Side-chain edits in a minibinder against a Sphingomonadales chaperone-domain protein

A glycine lies exposed on a helix in the middle of the target site, offering backbone where most residues would offer a side chain. The target is a ubiquinol-cytochrome c chaperone domain-containing protein from Sphingomonadales, possibly a single domain of it, and the binder is a 67-residue miniprotein. All structures and binding effects described here are computed, and none has been measured.

Target sequence: MPNLFQRLFARSDPKDAMQPLYQATVHEGRQPHWYLEGKVPDTIDGRFDMIVAILAQVLMRLEALGASQESVWLTELFVDDMDGQLRQEGIGDVVVGKHIGRMVSALGGRSAAYRAALSGEAELREALVRNLYRGEVPAGEAITHVESCLRARWIRLAALSRDALLTGDLG

Starting binder sequence: QEEEEKKEQFFTLLRVLIKRYRKLRKRLKSPEEKKELFEDQVSSFRELVRNFGFYGFEEVVVDILKE

The glycine is the target's Gly101, and Gly97, Gly108 and Gly109 lie along the same stretch. The binder's second helix follows this stretch, while its first helix runs from the target's Arg115, past Val104 and Thr75, to Asp80 and Asp93. Each design is made from the running best, initially the starting binder, and compared with it.

The first design combines L13E, K19R and S44T, and it ranks far lower. The model cannot place it reliably on the target. Originally, the binder's Leu13 rests on the target's Val104 and Leu107, Lys19 pairs with the target's Glu76, and Ser44 lies on Gly101. Burying a carboxylate against hydrophobic side chains is a plausible cause, but the three edits are not tested separately.

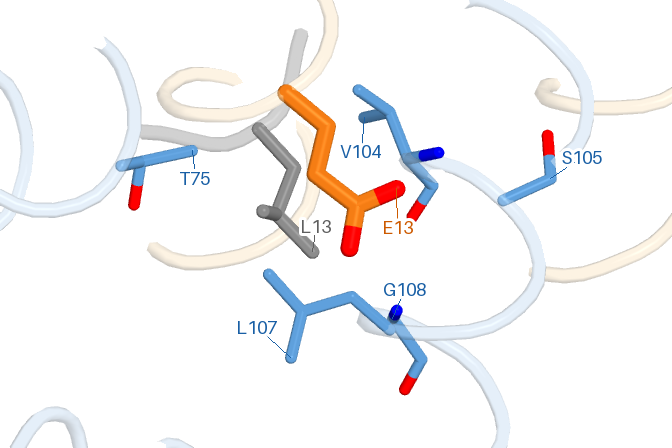
L13E is shown near the target's Val104 and Leu107, with the old side chain gray, the new one orange and target residues blue. Only one of the repeated predictions is pictured each time, with dashes for its possible hydrogen bonds; the text follows the consensus of the predictions, so the two can differ.

With L28W, the binder is much less likely to bind, by the model. Leu28, in the loop between the binder's first two helices, sits against the target's Val94, and the tryptophan variant has no dependable bound arrangement. The indole may be too large for this spot.

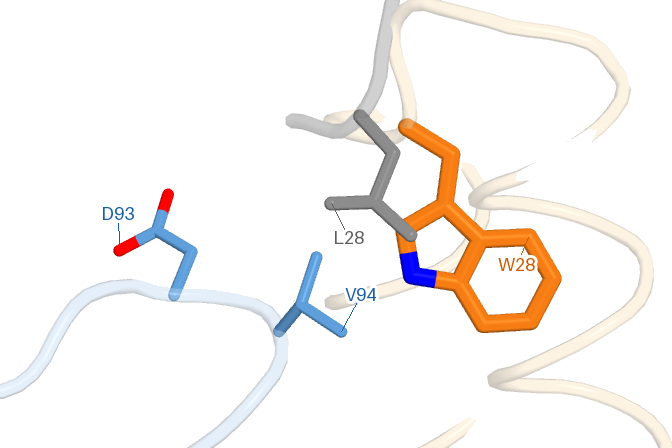
L28W is shown beside the target's Asp93 and Val94.

R27M is expected to reduce affinity. The binder's Arg27, late in the first helix, forms a salt bridge with the target's Asp93 while lying near the positively charged Arg87. Methionine removes both the attraction and the repulsion and only grazes Asp93, which suggests that the attraction is worth more.

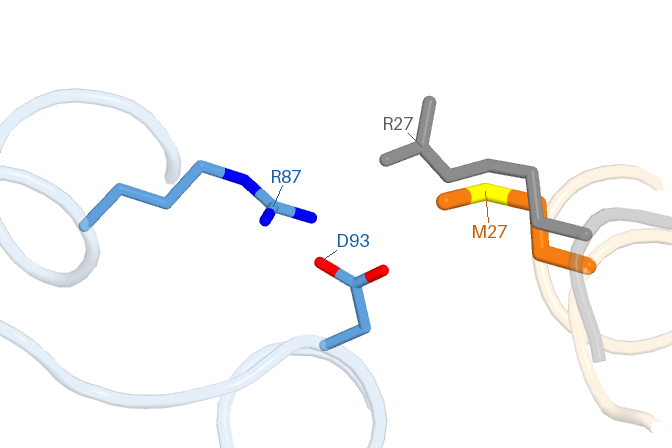
R27M is shown with the target's Arg87 and Asp93.

The S44L design is inferior by the score. Leucine, in the binder's second helix, keeps the contact with the target's Gly101 and also reaches Arg102. However, the binder's Leu37 leaves the target's Gly97, and its Gln41 and Asn51 lose hydrogen bonds to the backbone of Gly97 and Ser105, respectively. Losses on both sides of the edit suggest that the larger side chain props the helix away from the target.

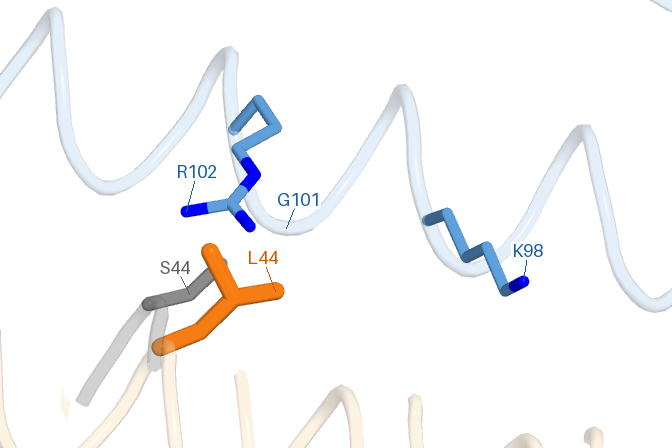
S44L is shown against the target's Lys98, Gly101 and Arg102.

V16L leaves the ranking about the same. Like valine, leucine at this first-helix position lies against the target's Thr75 and Glu76, and it extends to Val79 as well. The binder's Lys19 loses its salt bridge with Glu76, which may offset the added packing. Val16 is retained.

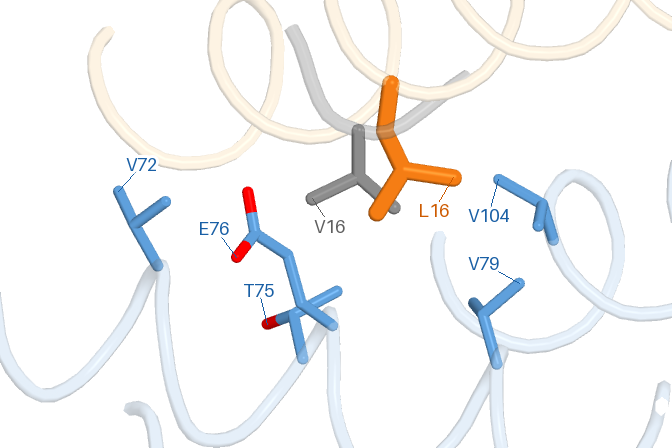
V16L is shown among the target's Thr75, Glu76 and Val79.

The design carrying Q41N ranks higher and becomes the running best. The binder's Gln41 hydrogen-bonds to the backbone of the target's Gly97, whereas the shorter asparagine only brushes Gly97, Lys98 and Gly101. The binder's Glu47 gains a hydrogen bond to the target's Ser105, while its Asn51 loses one to that residue and its Leu17 loses contact with Val104. These exchanges do not clearly explain the gain, although a shorter side chain may let the helix settle better over the glycines.

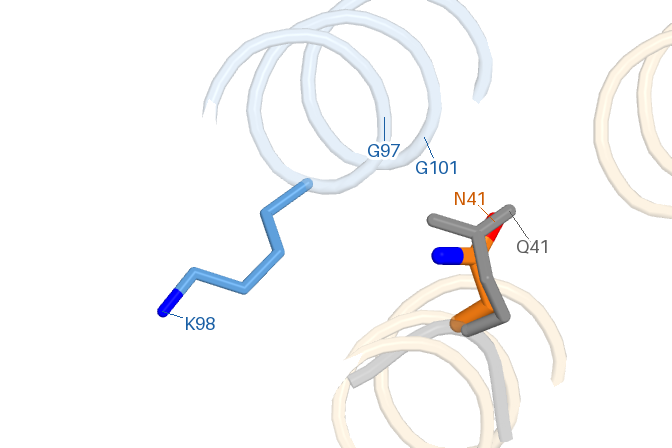
Q41N is shown facing the target's Gly97, Lys98 and Gly101.

R27Q ranks below this new running best. Glutamine is polar but uncharged, so the salt bridge to the target's Asp93 gives way to a marginal contact. A distant hydrogen bond between the binder's Glu8 and the target's Ser68 also disappears. Since methionine and glutamine both fall short, arginine's charge or reach probably matters here.

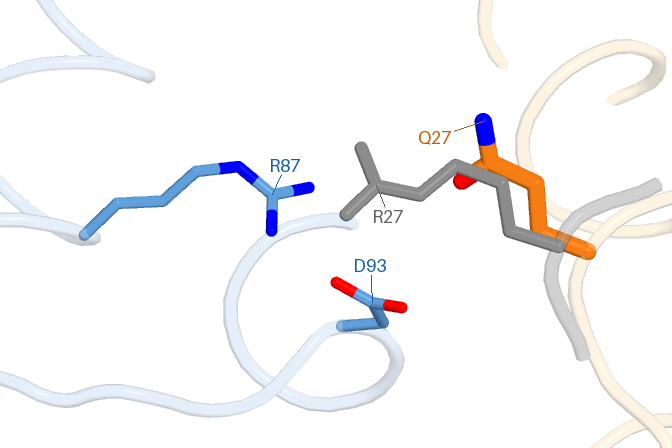
R27Q is shown next to the target's Arg87 and Asp93.

For L37Y, the model expects a large reduction in affinity. Tyrosine lies on the target's Gly97, as leucine does. Nearby, the binder's Glu33 loses contact with the target's Val94, and its Asp40 switches salt-bridge partners from Arg102 to Lys98, while its Leu17 regains Val104. The ring may crowd this end of the second helix, but these modest shifts do not account for the size of the drop.

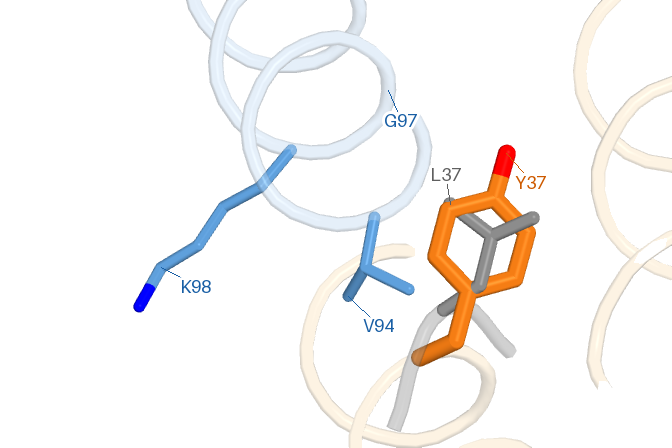
L37Y is shown with the target's Val94, Gly97 and Lys98.

S44K makes the design far inferior by the score. In the running best, the binder's Ser44 lies on the target's Gly101 and makes a backbone hydrogen bond to Ser105. With lysine, no credible complex emerges. As with leucine, lack of room is a likely reason, and a positive charge near the target's Lys98 and Arg102 may add to the cost.

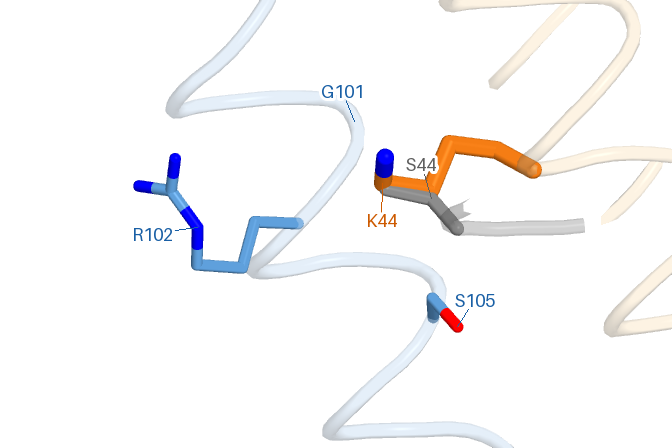
S44K is shown near the target's Gly101, Arg102 and Ser105.

Together, Q9N, V16T and S44D give a design that is far less likely to bind, by the model. Its position on the target is too uncertain to assign contacts. Before the edits, the binder's Gln9 touches the target's Glu63 and hydrogen-bonds to Ser111 and Arg115, Val16 lies on Thr75, and Ser44 covers Gly101. No single edit can be blamed, though the result is consistent with position 44 having little room for anything larger than serine.

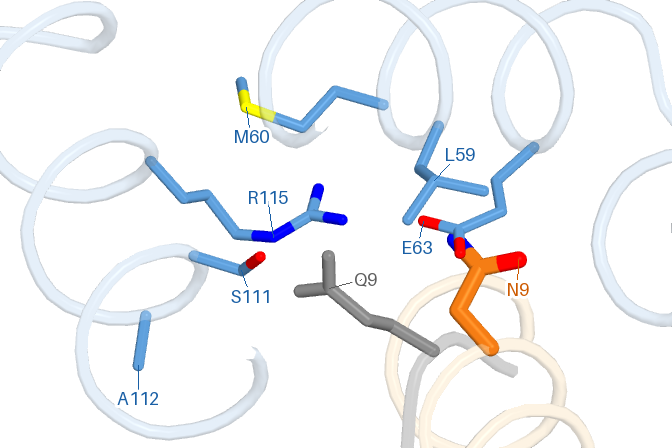
Q9N is shown near the target's Glu63, Ser111 and Arg115, with the variant laid onto the earlier design's pose.

L13F is expected to enhance affinity and is carried forward. Leucine at this first-helix position touches the target's Val104 and Leu107. Phenylalanine gives up Val104 but spreads across Leu59, Thr75, Leu107, Gly108 and Ser111. The binder's Phe52 also gains the target's Ala112, while its Gln9 loses the hydrogen bond to Ser111. The ring appears to fill a largely nonpolar pocket more completely than leucine, a reading that also fits the poor result of the design containing Glu13.

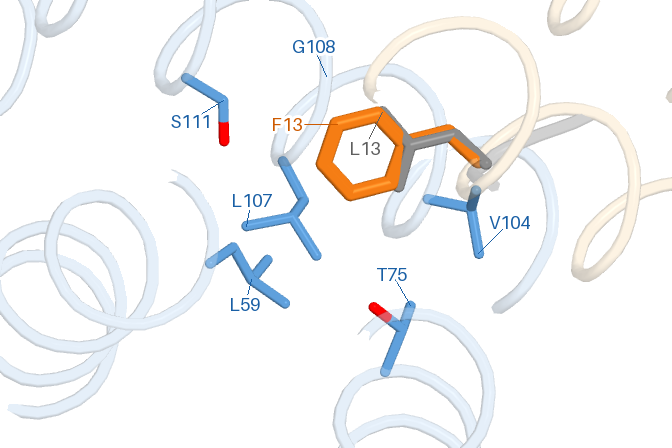
L13F is shown among the target's Leu59, Thr75, Leu107, Gly108 and Ser111.

L17K makes no appreciable difference to the score. The binder's Leu17 lies on the target's Gly101 and Val104. Lysine keeps the Val104 contact, presumably through its aliphatic stem, and hydrogen-bonds to the Gly101 backbone. The binder's Ser44 shifts from Gly101 to Arg102, and its Leu37 picks up the target's Lys98. The new bond may just repay the cost of partly burying a charge, and Leu17 stays.

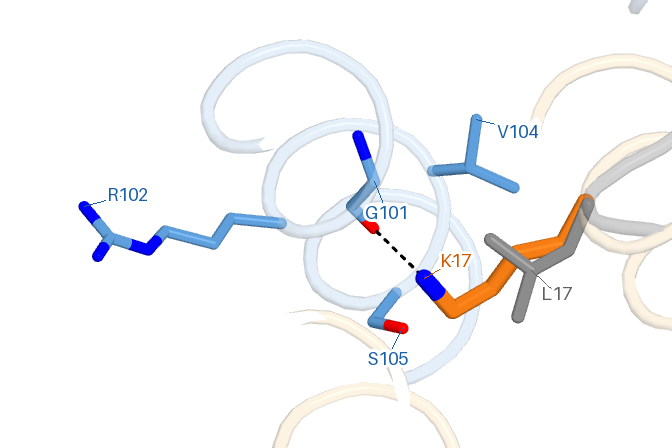
L17K is shown beside the target's Gly101 and Val104.

With R20Y, the design is superior by the score and takes over as the running best. The binder's Arg20 touches the target's Val79 and forms salt bridges with Asp80 and Asp83. Tyrosine lies against both Val79 and Ile100 and hydrogen-bonds to Asp83, while the binder's Asn41 gains a hydrogen bond to the backbone of the target's Gly97. A ring with a polar tip seems to suit this border between hydrophobic and acidic residues well enough to outweigh the lost salt bridges.

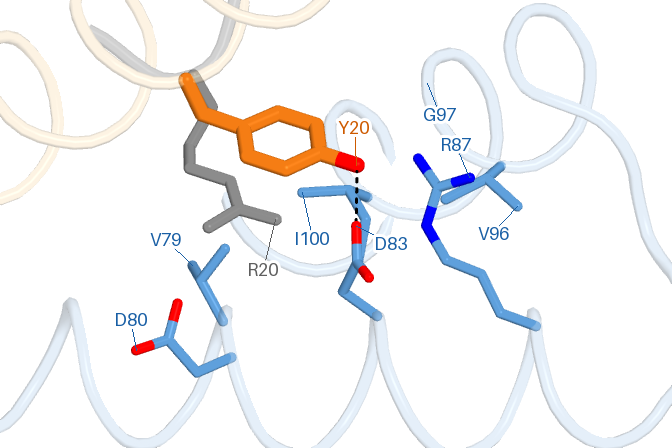
R20Y is shown with the target's Val79, Asp80, Asp83 and Ile100.

The E47D design ranks level with the running best and is not kept. Either acid at this second-helix position makes only glancing contact with the target's Ser105, so shortening the side chain changes little locally. A salt bridge appears far away, between the binder's Glu2 and the target's Arg115, without evident benefit.

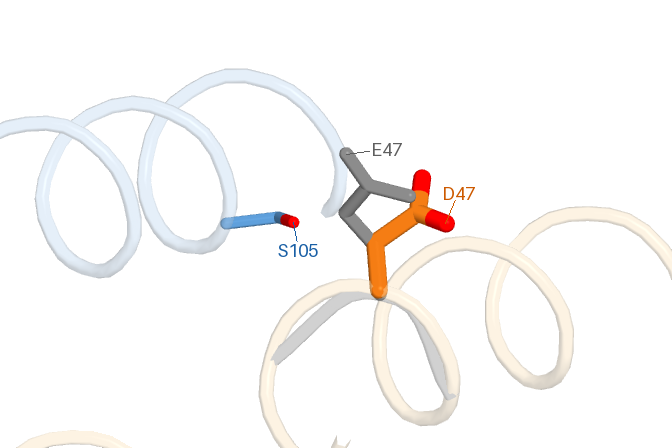
E47D is shown next to the target's Ser105.

The combination of E8R, L24S and F45L is more likely to bind, by the model, and all three edits are adopted. The binder's Glu8 sits near the target's Glu63, an acid of the same charge. Arginine instead lies against Glu63, forms a salt bridge with it and hydrogen-bonds to its backbone. Ser24 gives up leucine's packing on the target's Asp93 and Gly97, keeping only a light touch on the glycine, and neither residue at position 45 contacts the target consistently.

Elsewhere in this design, the binder's Arg15 engages the target's Gln69 and Val72, and its Lys19 settles against Glu76. The binder's Leu17 leaves Gly101, and the hydrogen bonds from its Tyr20 to Asp83 and its Asn41 to Gly97 are lost. The charge reversal is a chemically plausible source of the gain, but no variant isolates it.

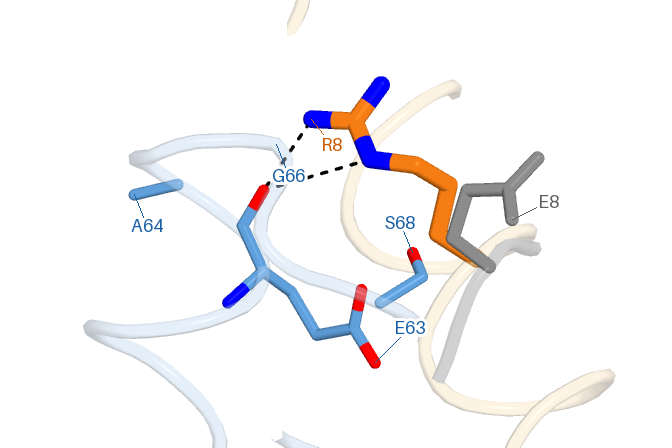
E8R is shown near the target's Glu63, Ala64 and Ser68.

Q9M is expected to leave affinity essentially unchanged. The binder's Gln9 hydrogen-bonds to the target's Arg115, whereas methionine nestles against Leu59, Met60 and Ser111. The binder's Glu5 loses its salt bridge with Arg115, and its Lys6 now presents a like charge to that arginine. Nonpolar packing apparently balances the poorer electrostatics, and the edit is set aside.

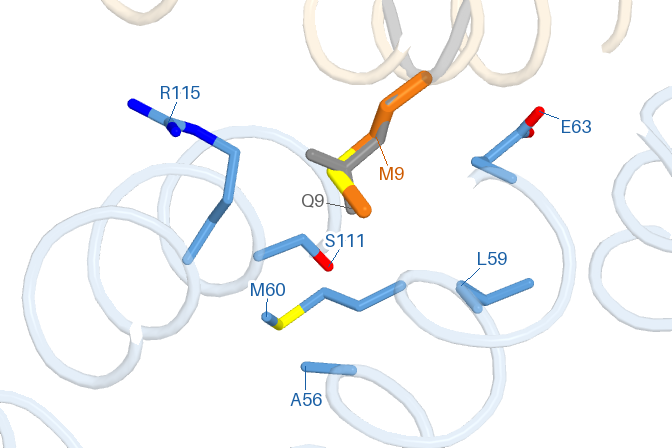
Q9M is shown with the target's Leu59, Met60, Ser111 and Arg115.

Q9L is neither superior nor inferior by the score, so Gln9 remains. Leucine exchanges the hydrogen bond to the target's Arg115 for contact with Leu59, Glu63 and Ser111. Again, the binder's Glu5 loses its pairing with Arg115 and its Lys6 lies unfavorably close, which points to the same trade as with methionine.

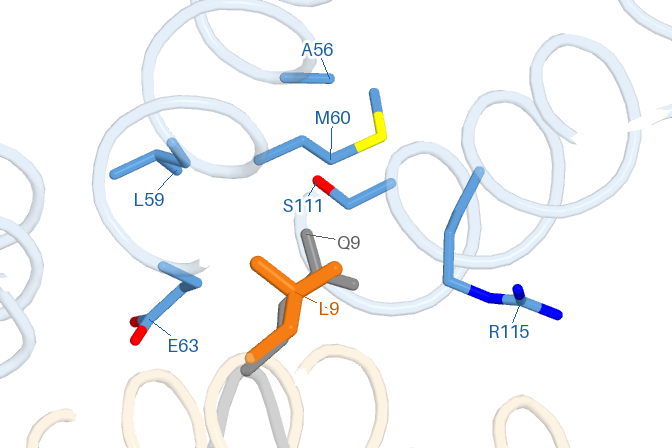
Q9L is shown with the target's Leu59, Glu63, Ser111 and Arg115.

A design with K7R, Q9L and N51D ranks about the same as the running best and does not replace it. Binder position 7 has no lasting target contact with either basic residue, and Asp51 rests on the target's Gly109 just as asparagine does. Leu9 touches the target's Leu59 and Glu63, with the same electrostatic costs at Arg115 as before. The hydrogen bond from the binder's Arg15 to Gln69 and the backbone bond between its Leu48 and Ser105 also go. Since Q9L alone is neutral, the other two edits seem to have little net effect.

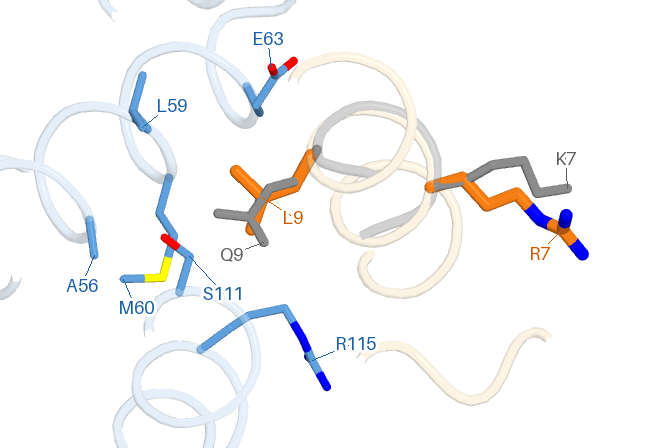
Q9L and K7R are shown with the target's Leu59, Glu63 and Arg115.

The best design overall carries E8R, L13F, R20Y, L24S, Q41N and F45L. It ranks far higher than the starting binder, and its interface is predicted with confidence.

Final binder sequence: QEEEEKKRQFFTFLRVLIKYYRKSRKRLKSPEEKKELFEDNVSSLRELVRNFGFYGFEEVVVDILKE

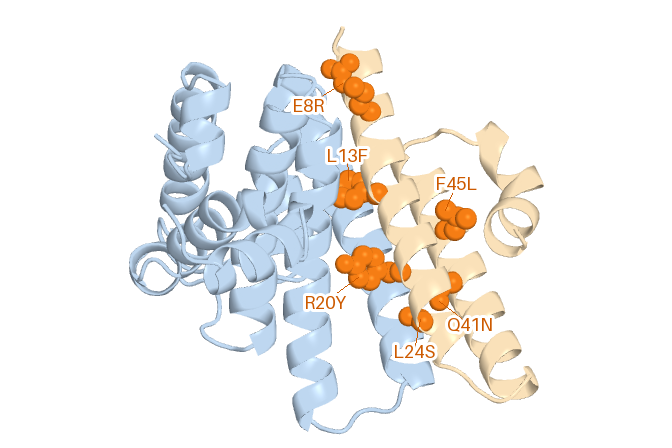
The whole final complex is shown with the target pale blue, the binder pale orange and the side chains that differ from the start as orange spheres.

Against this target, the predictions favor two aromatic anchors on the binder's first helix. Phe13 fills the pocket around the target's Leu59, Thr75 and Leu107. Tyr20 covers the target's Val79 and Ile100 and, in the final model, hydrogen-bonds to Asp80 and the Glu76 backbone. Arginine is preferred at binder position 27 near the target's Asp93, although the final model shows packing there without the earlier salt bridge. Arg8 complements the target's Glu63, with support only from a combined edit. Binder positions 9, 16, 17 and 47 tolerate some variation without predicted gain.

Along the target's glycine-rich helix, the predictions favor compact binder side chains: serine at 44, asparagine over glutamine at 41, and leucine over an aromatic ring at 37 and at loop position 28. They argue against added bulk at these positions, against neutral replacements for Arg27 and, more tentatively, against an acid in the pocket that holds Phe13.